# Shaping a nanobody against a glutaredoxin domain

The starting design is a nanobody that rests its CDR2 and CDR3 loops on a glutaredoxin domain-containing protein from Gammaproteobacteria.

Target sequence: MIEIWSKPNCVFCDKAEMLCKMKSLEYKKYMLDVDYSREDFMEKFPEARTFPQITMDGNYIGGFTELDAHLA

Starting nanobody: QVQLVETGGGLVQAGGSLRLSCVASGGTSSIGNMGWFRQAPGKERDFVAGIDWYTGGTYYQDSVKGRFTISRDNAKNTVYLQMNSLKPEDTAVYYCKAVGGNYVGPEDGPGVWGRGTLVTVSS

This is the structural model for those sequences.
Amino acid sequence: MIEIWSKPNCVFCDKAEMLCKMKSLEYKKYMLDVDYSREDFMEKFPEARTFPQITMDGNYIGGFTELDAHLA
Amino acid sequence: QVQLVETGGGLVQAGGSLRLSCVASGGTSSIGNMGWFRQAPGKERDFVAGIDWYTGGTYYQDSVKGRFTISRDNAKNTVYLQMNSLKPEDTAVYYCKAVGGNYVGPEDGPGVWGRGTLVTVSS
Repeated sequence: MIEIWSKPNCVFCDKAEMLCKMKSLEYKKYMLDVDYSREDFMEKFPEARTFPQITMDGNYIGGFTELDAHLA
Repeated sequence: QVQLVETGGGLVQAGGSLRLSCVASGGTSSIGNMGWFRQAPGKERDFVAGIDWYTGGTYYQDSVKGRFTISRDNAKNTVYLQMNSLKPEDTAVYYCKAVGGNYVGPEDGPGVWGRGTLVTVSS
């Protein structure tokens, strides 16, 4: 199960979601300030500087580039 | 392409208030986060407050929480910093910054800076 920590107006967030759809992968998308707070994000991903941030089966993958490479 | 212009700086006595404005122009559709930084003489430029342009979520340096409020008016492409209960240590040049939509906050990416506005708080 892929989990995508997203925000509005984020091109790479949209690309990550679309990649999951195109590969028919089960995923869940969370939206900043709707599903989680900025504090929650920084606690979970303390070194993150960009969106999205992605876990697979609870394991940290990284952003879109890392997901894309992982699924290649 | 994005240009930022700060206004509202000046001289104020300790305990007073000021409101800074930052007007964005040019390719403003690319803005994801905006924020305020400040630089006191001889110091590094430090983060003060930020706002997510689309969600409206705000965040603050601990030393200004409860005294400063960042807000936005998207129709005017403007971000404000309401500074209350000002202290001499708040004296600095205040800079507005805008970064793209994929960055977590204004400190996390390259962006566009304004020219700054001087705030002087006298004791």

CDR2 meets target Lys7, Pro8, Asn9, Asp33 and Arg38, while CDR3 runs along target Arg49, Thr50 and Phe51, pairing backbone with backbone. Numbering is sequential along each chain, not an antibody scheme, and every change is in the binder. However plausible, the structures and binding effects here are computed, not measured.

## Around target Lys7 and Pro8

Binder Asn33 grazes target Lys7, and binder Tyr59 lies against target Arg38. What does Asn33Arg + Tyr59Phe do?

The mutant is predicted to bind more weakly than the start. Phe59 keeps the packing, but Arg33 sits near target Lys7 and Arg38, and binder Val104 loses its backbone hydrogen bond to that arginine. Repulsion between positive charges is a likely contributor.

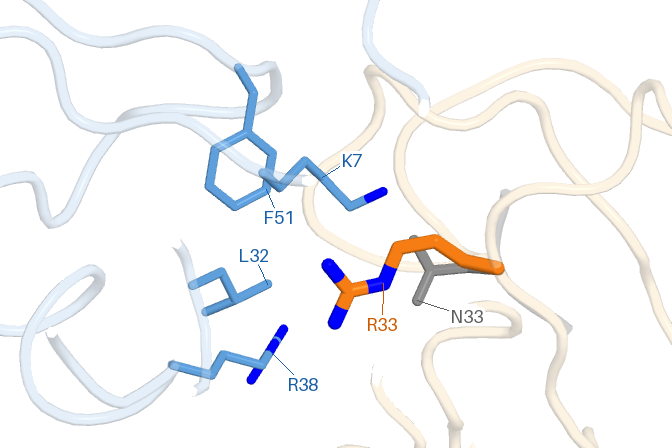
Asn33Arg, with the old side chain gray, the new one orange, and target Lys7, Leu32, Arg38 and Phe51 blue. Dashes in these pictures mark polar contacts in a single prediction; the text counts only contacts that most of the models share.

How does Asp52Trp + Tyr103Gln fare, given that Asp52 forms a salt bridge with target Lys7 and Tyr103 rests on target Thr50?

It is predicted to destabilize the complex greatly. No reliable pose emerges, though tryptophan cannot supply the lost negative charge, which may matter.

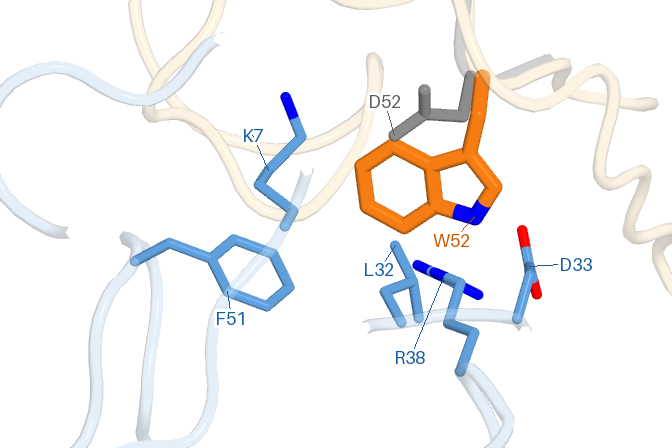
Asp52Trp among target Lys7, Leu32, Asp33 and Arg38.

Binder Tyr54 covers target Pro8 and Asn9, hydrogen-bonding to the latter, and binder Gly101 bonds through its backbone to target Lys7. What follows from Tyr54Gln + Gly101Trp?

This mutant is predicted to bind more weakly, and its placement is uncertain. Tryptophan may crowd a close backbone approach, but the two changes cannot be separated.

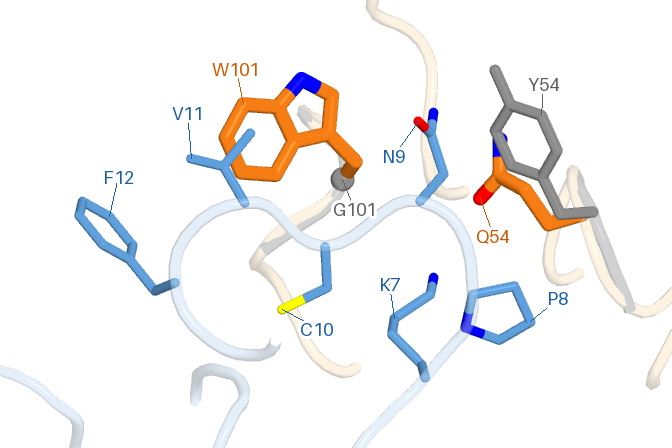
Tyr54Gln + Gly101Trp beside target Lys7 through Phe12.

Tyr54Ser + Asp108Tyr removes the same ring from target Pro8 and Asn9, along with an aspartate that holds target Arg49 by packing, a salt bridge and a backbone hydrogen bond. What is the net effect?

The pair is predicted to stabilize the complex, and this mutant becomes the current lead. Ser54 still touches target Pro8, and Tyr108 lies against target Arg49. Binder Thr55 gains packing with target Leu32, and binder Val104 with target Arg38 and Met42. A closer fit elsewhere may outweigh the lost polar bonds.

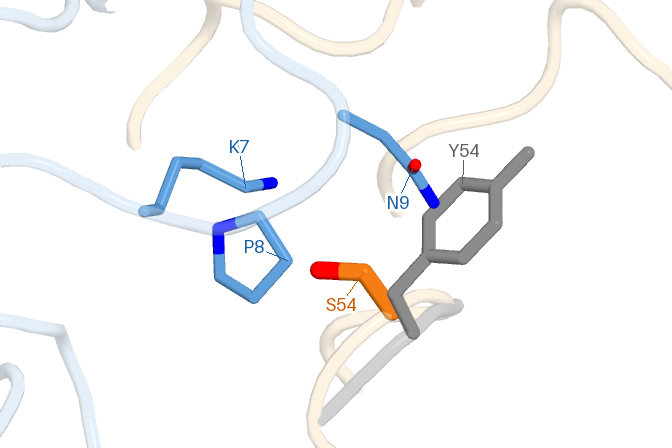
Tyr54Ser beside target Lys7, Pro8 and Asn9.

## The target helix and Arg49

Binder Tyr103 leans on target Thr50, while binder Gly105 only brushes target Arg38. What comes of Tyr103Met + Gly105Lys?

The mutant is predicted to bind far more weakly than the current lead. Met103 keeps the contact with target Thr50, and Lys105 reaches target Met42. Target Arg38, however, trades its salt bridge with binder Glu107 for one with binder Asp52 and loses its packing with binder Val104. The added positive charge may displace it.

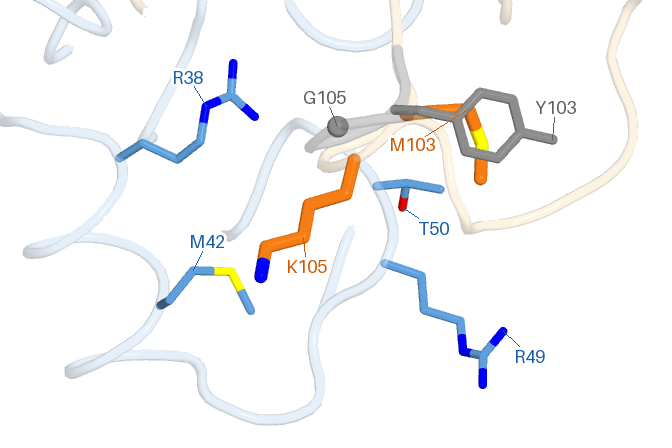
Tyr103Met + Gly105Lys near target Arg38, Met42, Arg49 and Thr50.

What happens when Tyr59Ser + Tyr108Trp replaces the rings lying against target Arg38 and Arg49, respectively?

These changes are predicted to destabilize the complex severely. Trp108 touches target Met42 as well as Arg49, but Ser59 makes no lasting contact, and binder Thr55 leaves target Leu32. Uncovering target Arg38 plausibly contributes.

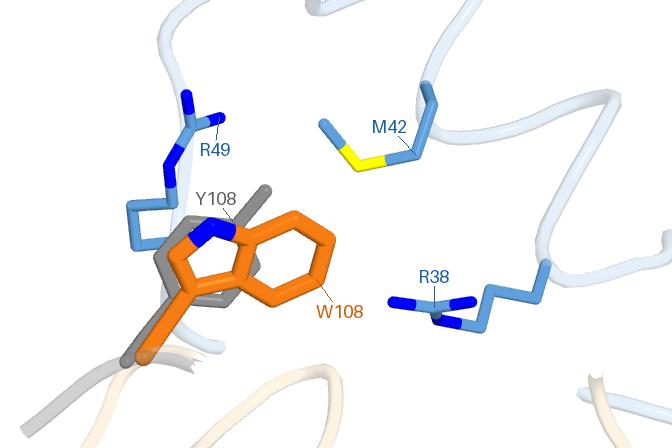
Tyr108Trp with target Arg38, Met42 and Arg49.

## Between target Asn9, Arg38 and Phe51

Binder Asn33 scarcely reaches target Lys7, and binder Asn102 shares a backbone hydrogen bond with target Phe51. How does Asn33Trp + Asn102Gly compare?

Predicted to bind more tightly, it becomes the current lead. Trp33 settles against target Arg38, and Gly102 keeps the backbone bond, which needs no side chain. New hydrogen bonds join binder Ile31's backbone to target Asn9 and binder Tyr59 to target Arg38, although binder Thr55 and Val104 lose their packing with target Leu32 and Arg38, respectively. A flat aromatic face suits arginine, but either change could be responsible.

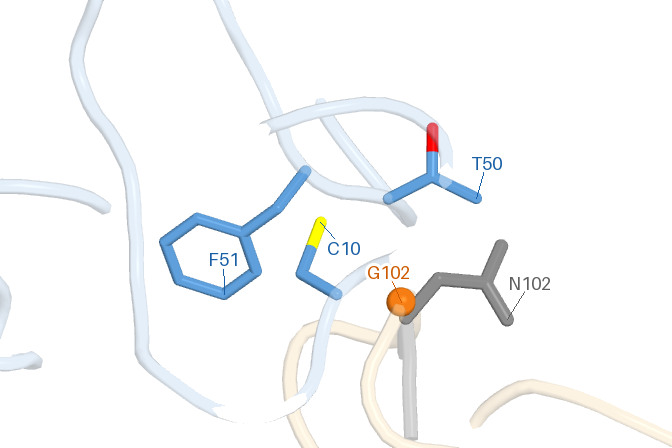
Asn102Gly near target Cys10, Thr50 and Phe51.

With binder Ser29 skimming target Asn9 and binder Ser54 touching target Pro8, what does Ser29Ala + Ser54Trp bring?

It is predicted to destabilize the complex. Ala29 gains a backbone hydrogen bond to target Asn9, and Trp54 lies against that residue instead of Pro8. A small side chain may fit beside the proline more easily.

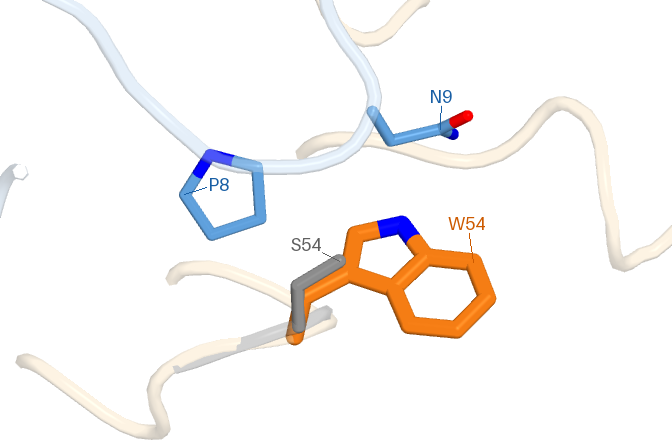
Ser54Trp beside target Pro8 and Asn9.

Binder Gly101 offers its backbone to target Lys7, and binder Tyr108 flanks target Arg49. What is expected of Gly101Ser + Tyr108Trp?

The mutant is predicted to bind much more weakly. Both contacts persist, and Ser101 also touches target Asn9 and bonds to its backbone, while binder Ile31 loses its bond there. Serine may compete with CDR1, or the fault may lie with Trp108, now seen in two weakened mutants.

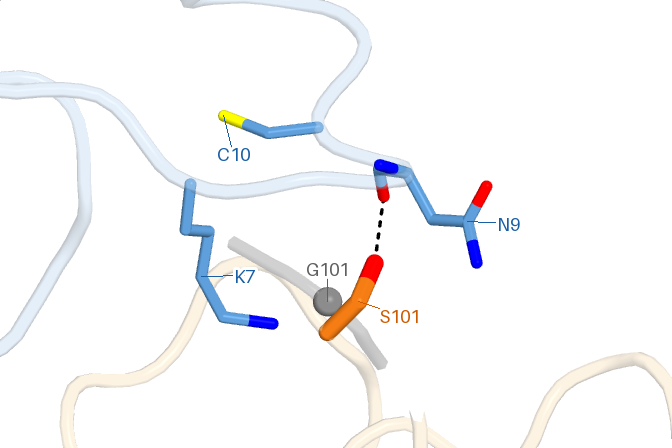
Gly101Ser with target Lys7, Asn9 and Cys10.

Binder Ile31 bonds through its backbone to target Asn9, and binder Tyr59 both touches and hydrogen-bonds to target Arg38. Where does Ile31Tyr + Tyr59Trp leave the complex?

The pair is predicted to destabilize it sharply. Tyr31 retains the backbone bond, and binder Trp33 adds contacts with target Lys7 and Leu32. Trp59 meets target Arg38 without a hydrogen bond, suggesting that the tyrosine hydroxyl matters.

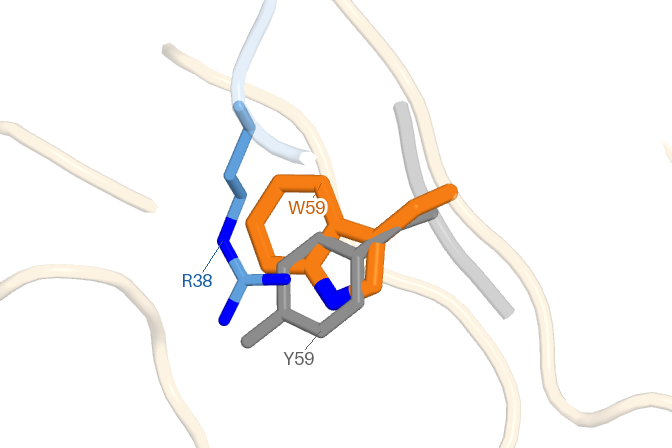
Tyr59Trp beside target Arg38.

## Near target Asp33 and Lys7

Binder Gly57 and Glu107 make only glancing contact with target Asp33 and Arg38, respectively. What does Gly57Pro + Glu107Tyr do?

This mutant is predicted to bind far more weakly and cannot be placed with confidence. Proline may distort CDR2, and removing a negative charge near target Arg38 may add to the cost.

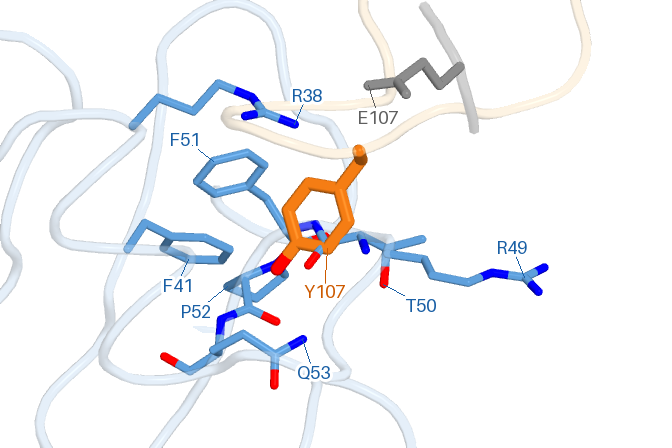
Glu107Tyr, overlaid on the earlier design's pose, with target Arg38, Phe41 and Arg49 through Gln53.

Binder Ser30 brushes target Asn9, while binder Asp52 pairs with target Lys7 but lies near the like-charged target Asp33. How does Ser30Thr + Asp52Gly turn out?

It is predicted to destabilize the complex greatly. Neither new residue holds a contact, the nanobody shifts, and binder Ser54 leaves target Pro8. The salt bridge seems worth more than any relief from repulsion.

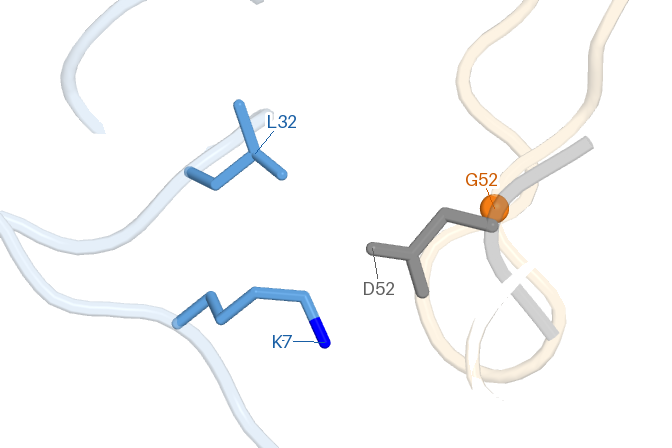
Asp52Gly near target Lys7 and Leu32.

## Along the target's Asn9 and Thr50 loops

What results from Gly102Lys + Tyr108Ser, where Gly102 pairs with the backbone of target Phe51 and Tyr108 covers target Arg49?

The mutant is predicted to bind much more weakly, with no dependable pose. Lysine may be too long or too positive here, and serine offers little packing surface.

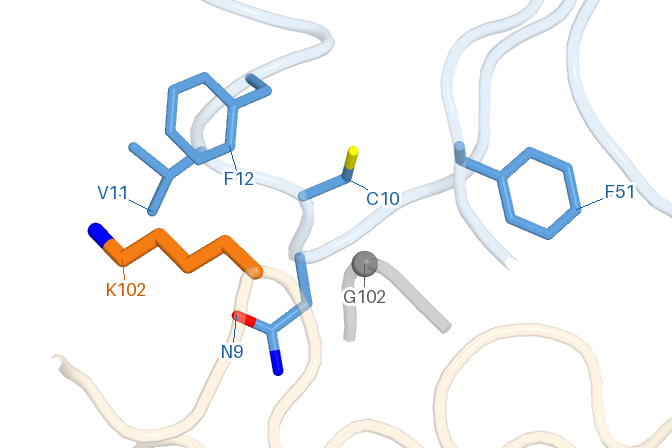
Gly102Lys, overlaid on the earlier design's pose, near target Asn9 through Phe12 and Phe51.

Binder Gly32 lightly touches target Lys7 and Asn9, and binder Tyr103 sits on target Thr50. What about Gly32Asp + Tyr103Phe?

Together they are predicted to destabilize the complex severely. The geometry is unresolved, so contacts cannot show whether the added side chain or the missing hydroxyl is responsible.

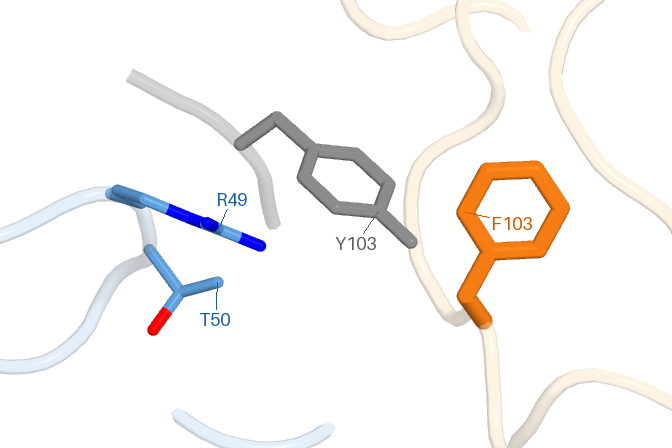
Tyr103Phe, overlaid on the earlier design's pose, beside target Arg49 and Thr50.

Gly102Arg + Tyr103Trp enlarges the neighbors that meet target Phe51 and Thr50. How does the nanobody respond?

It is predicted to bind far more weakly, and no convincing arrangement appears. The extra bulk might keep the two backbones from pairing.

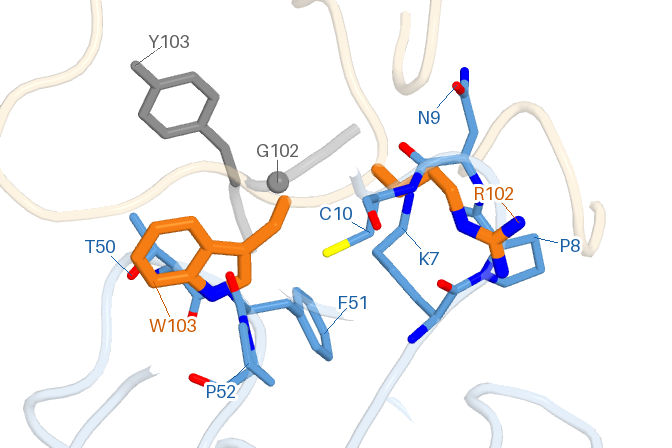
Gly102Arg + Tyr103Trp, overlaid on the earlier design's pose, with target Lys7 through Cys10, Thr50 and Phe51.

Binder Gly32 grazes target Lys7 and Asn9, and binder Gly101 bonds through its backbone to that lysine. What is the effect of Gly32Ala + Gly101Leu?

The changes are predicted to destabilize the complex greatly, leaving its structure in doubt. One or both glycines may allow a turn or close approach that side chains obstruct.

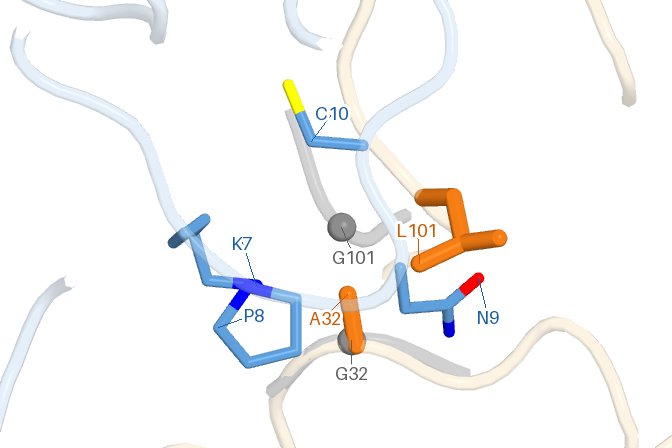
Gly32Ala + Gly101Leu, overlaid on the earlier design's pose, beside target Lys7 through Cys10.

Binder Ile31 has a backbone bond to target Asn9, whereas binder Gly100 has no regular partner on the target. How does Ile31Leu + Gly100Asp fare?

The mutant is predicted to bind more tightly and becomes the current lead. Leu31 keeps the bond and Asp100 makes no persistent contact, so the contacts do not explain the gain.

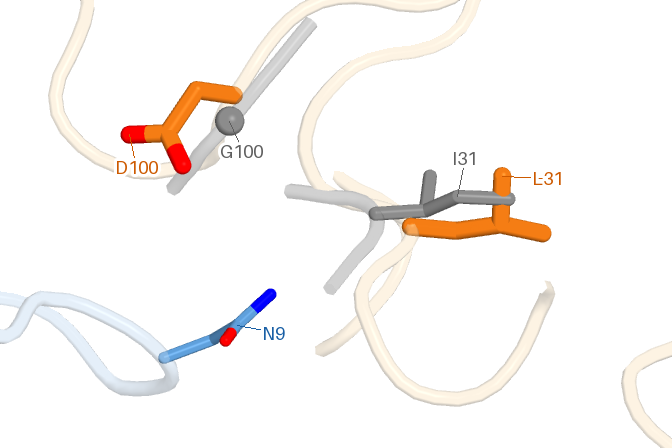
Ile31Leu + Gly100Asp with target Asn9.

Binder Tyr59 holds target Arg38. Binder Val104 nestles among target Phe41, Met42, Arg49, Thr50 and Phe51, with backbone bonds to both arginines. What follows from Tyr59Val + Val104Tyr?

This swap is predicted to destabilize the complex severely and yields no trustworthy pose. Tyrosine probably overfills the valine's pocket, while Val59 lacks both ring and hydroxyl.

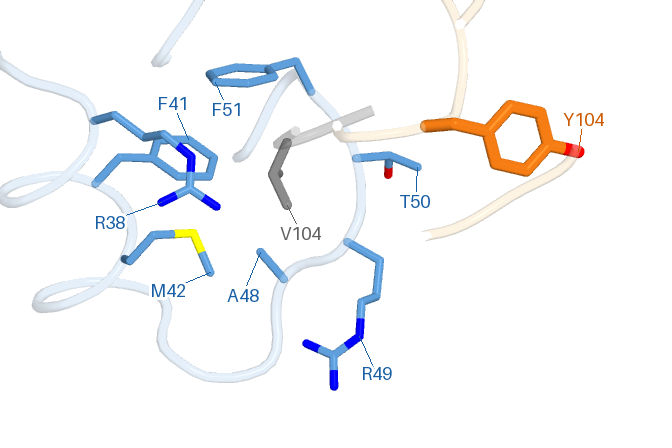
Val104Tyr, overlaid on the earlier design's pose, among target Arg38, Phe41, Met42 and Ala48 through Phe51.

## The whole interface

The best design carries Ile31Leu + Asn33Trp + Tyr54Ser + Gly100Asp + Asn102Gly + Asp108Tyr. It is predicted to bind far more tightly than the start, with a confidently modelled interface.

Final nanobody: QVQLVETGGGLVQAGGSLRLSCVASGGTSSLGWMGWFRQAPGKERDFVAGIDWSTGGTYYQDSVKGRFTISRDNAKNTVYLQMNSLKPEDTAVYYCKAVDGGYVGPEYGPGVWGRGTLVTVSS

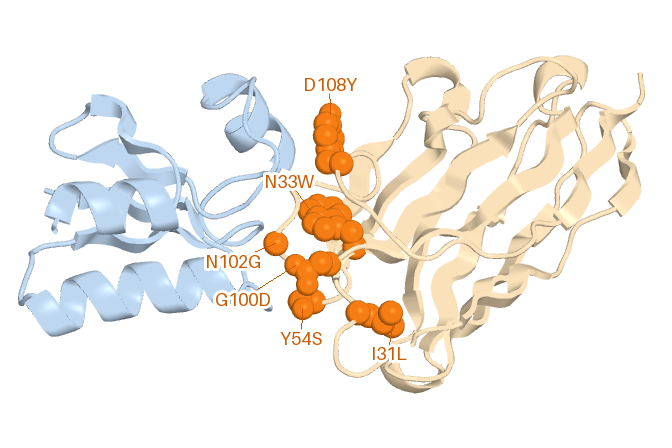
The final complex, with the target pale blue, the binder pale orange and side chains that differ from the start as orange spheres.

Because changes came in pairs, preferences at single positions are inferences. In CDR3, the predictions favor a compact hydrophobic Val104 against target Phe41, Met42 and Phe51, glycines at 101 and 102 that bond through their backbones, and tyrosines at 103 and 108 against target Thr50 and Arg49. Elsewhere in the binder, they favor acidic Asp52 for target Lys7, aromatic Trp33 and hydroxyl-bearing Tyr59 for target Arg38, and small Ser54 and Thr55 beside target Pro8, with Leu31's backbone bonding to target Asn9.

They disfavor mutants that add positive charge at binder positions 33, 102 or 105, put side chains on Gly32 or Gly101, enlarge Val104, or replace Asp52 or the tyrosines at 59, 103 and 108.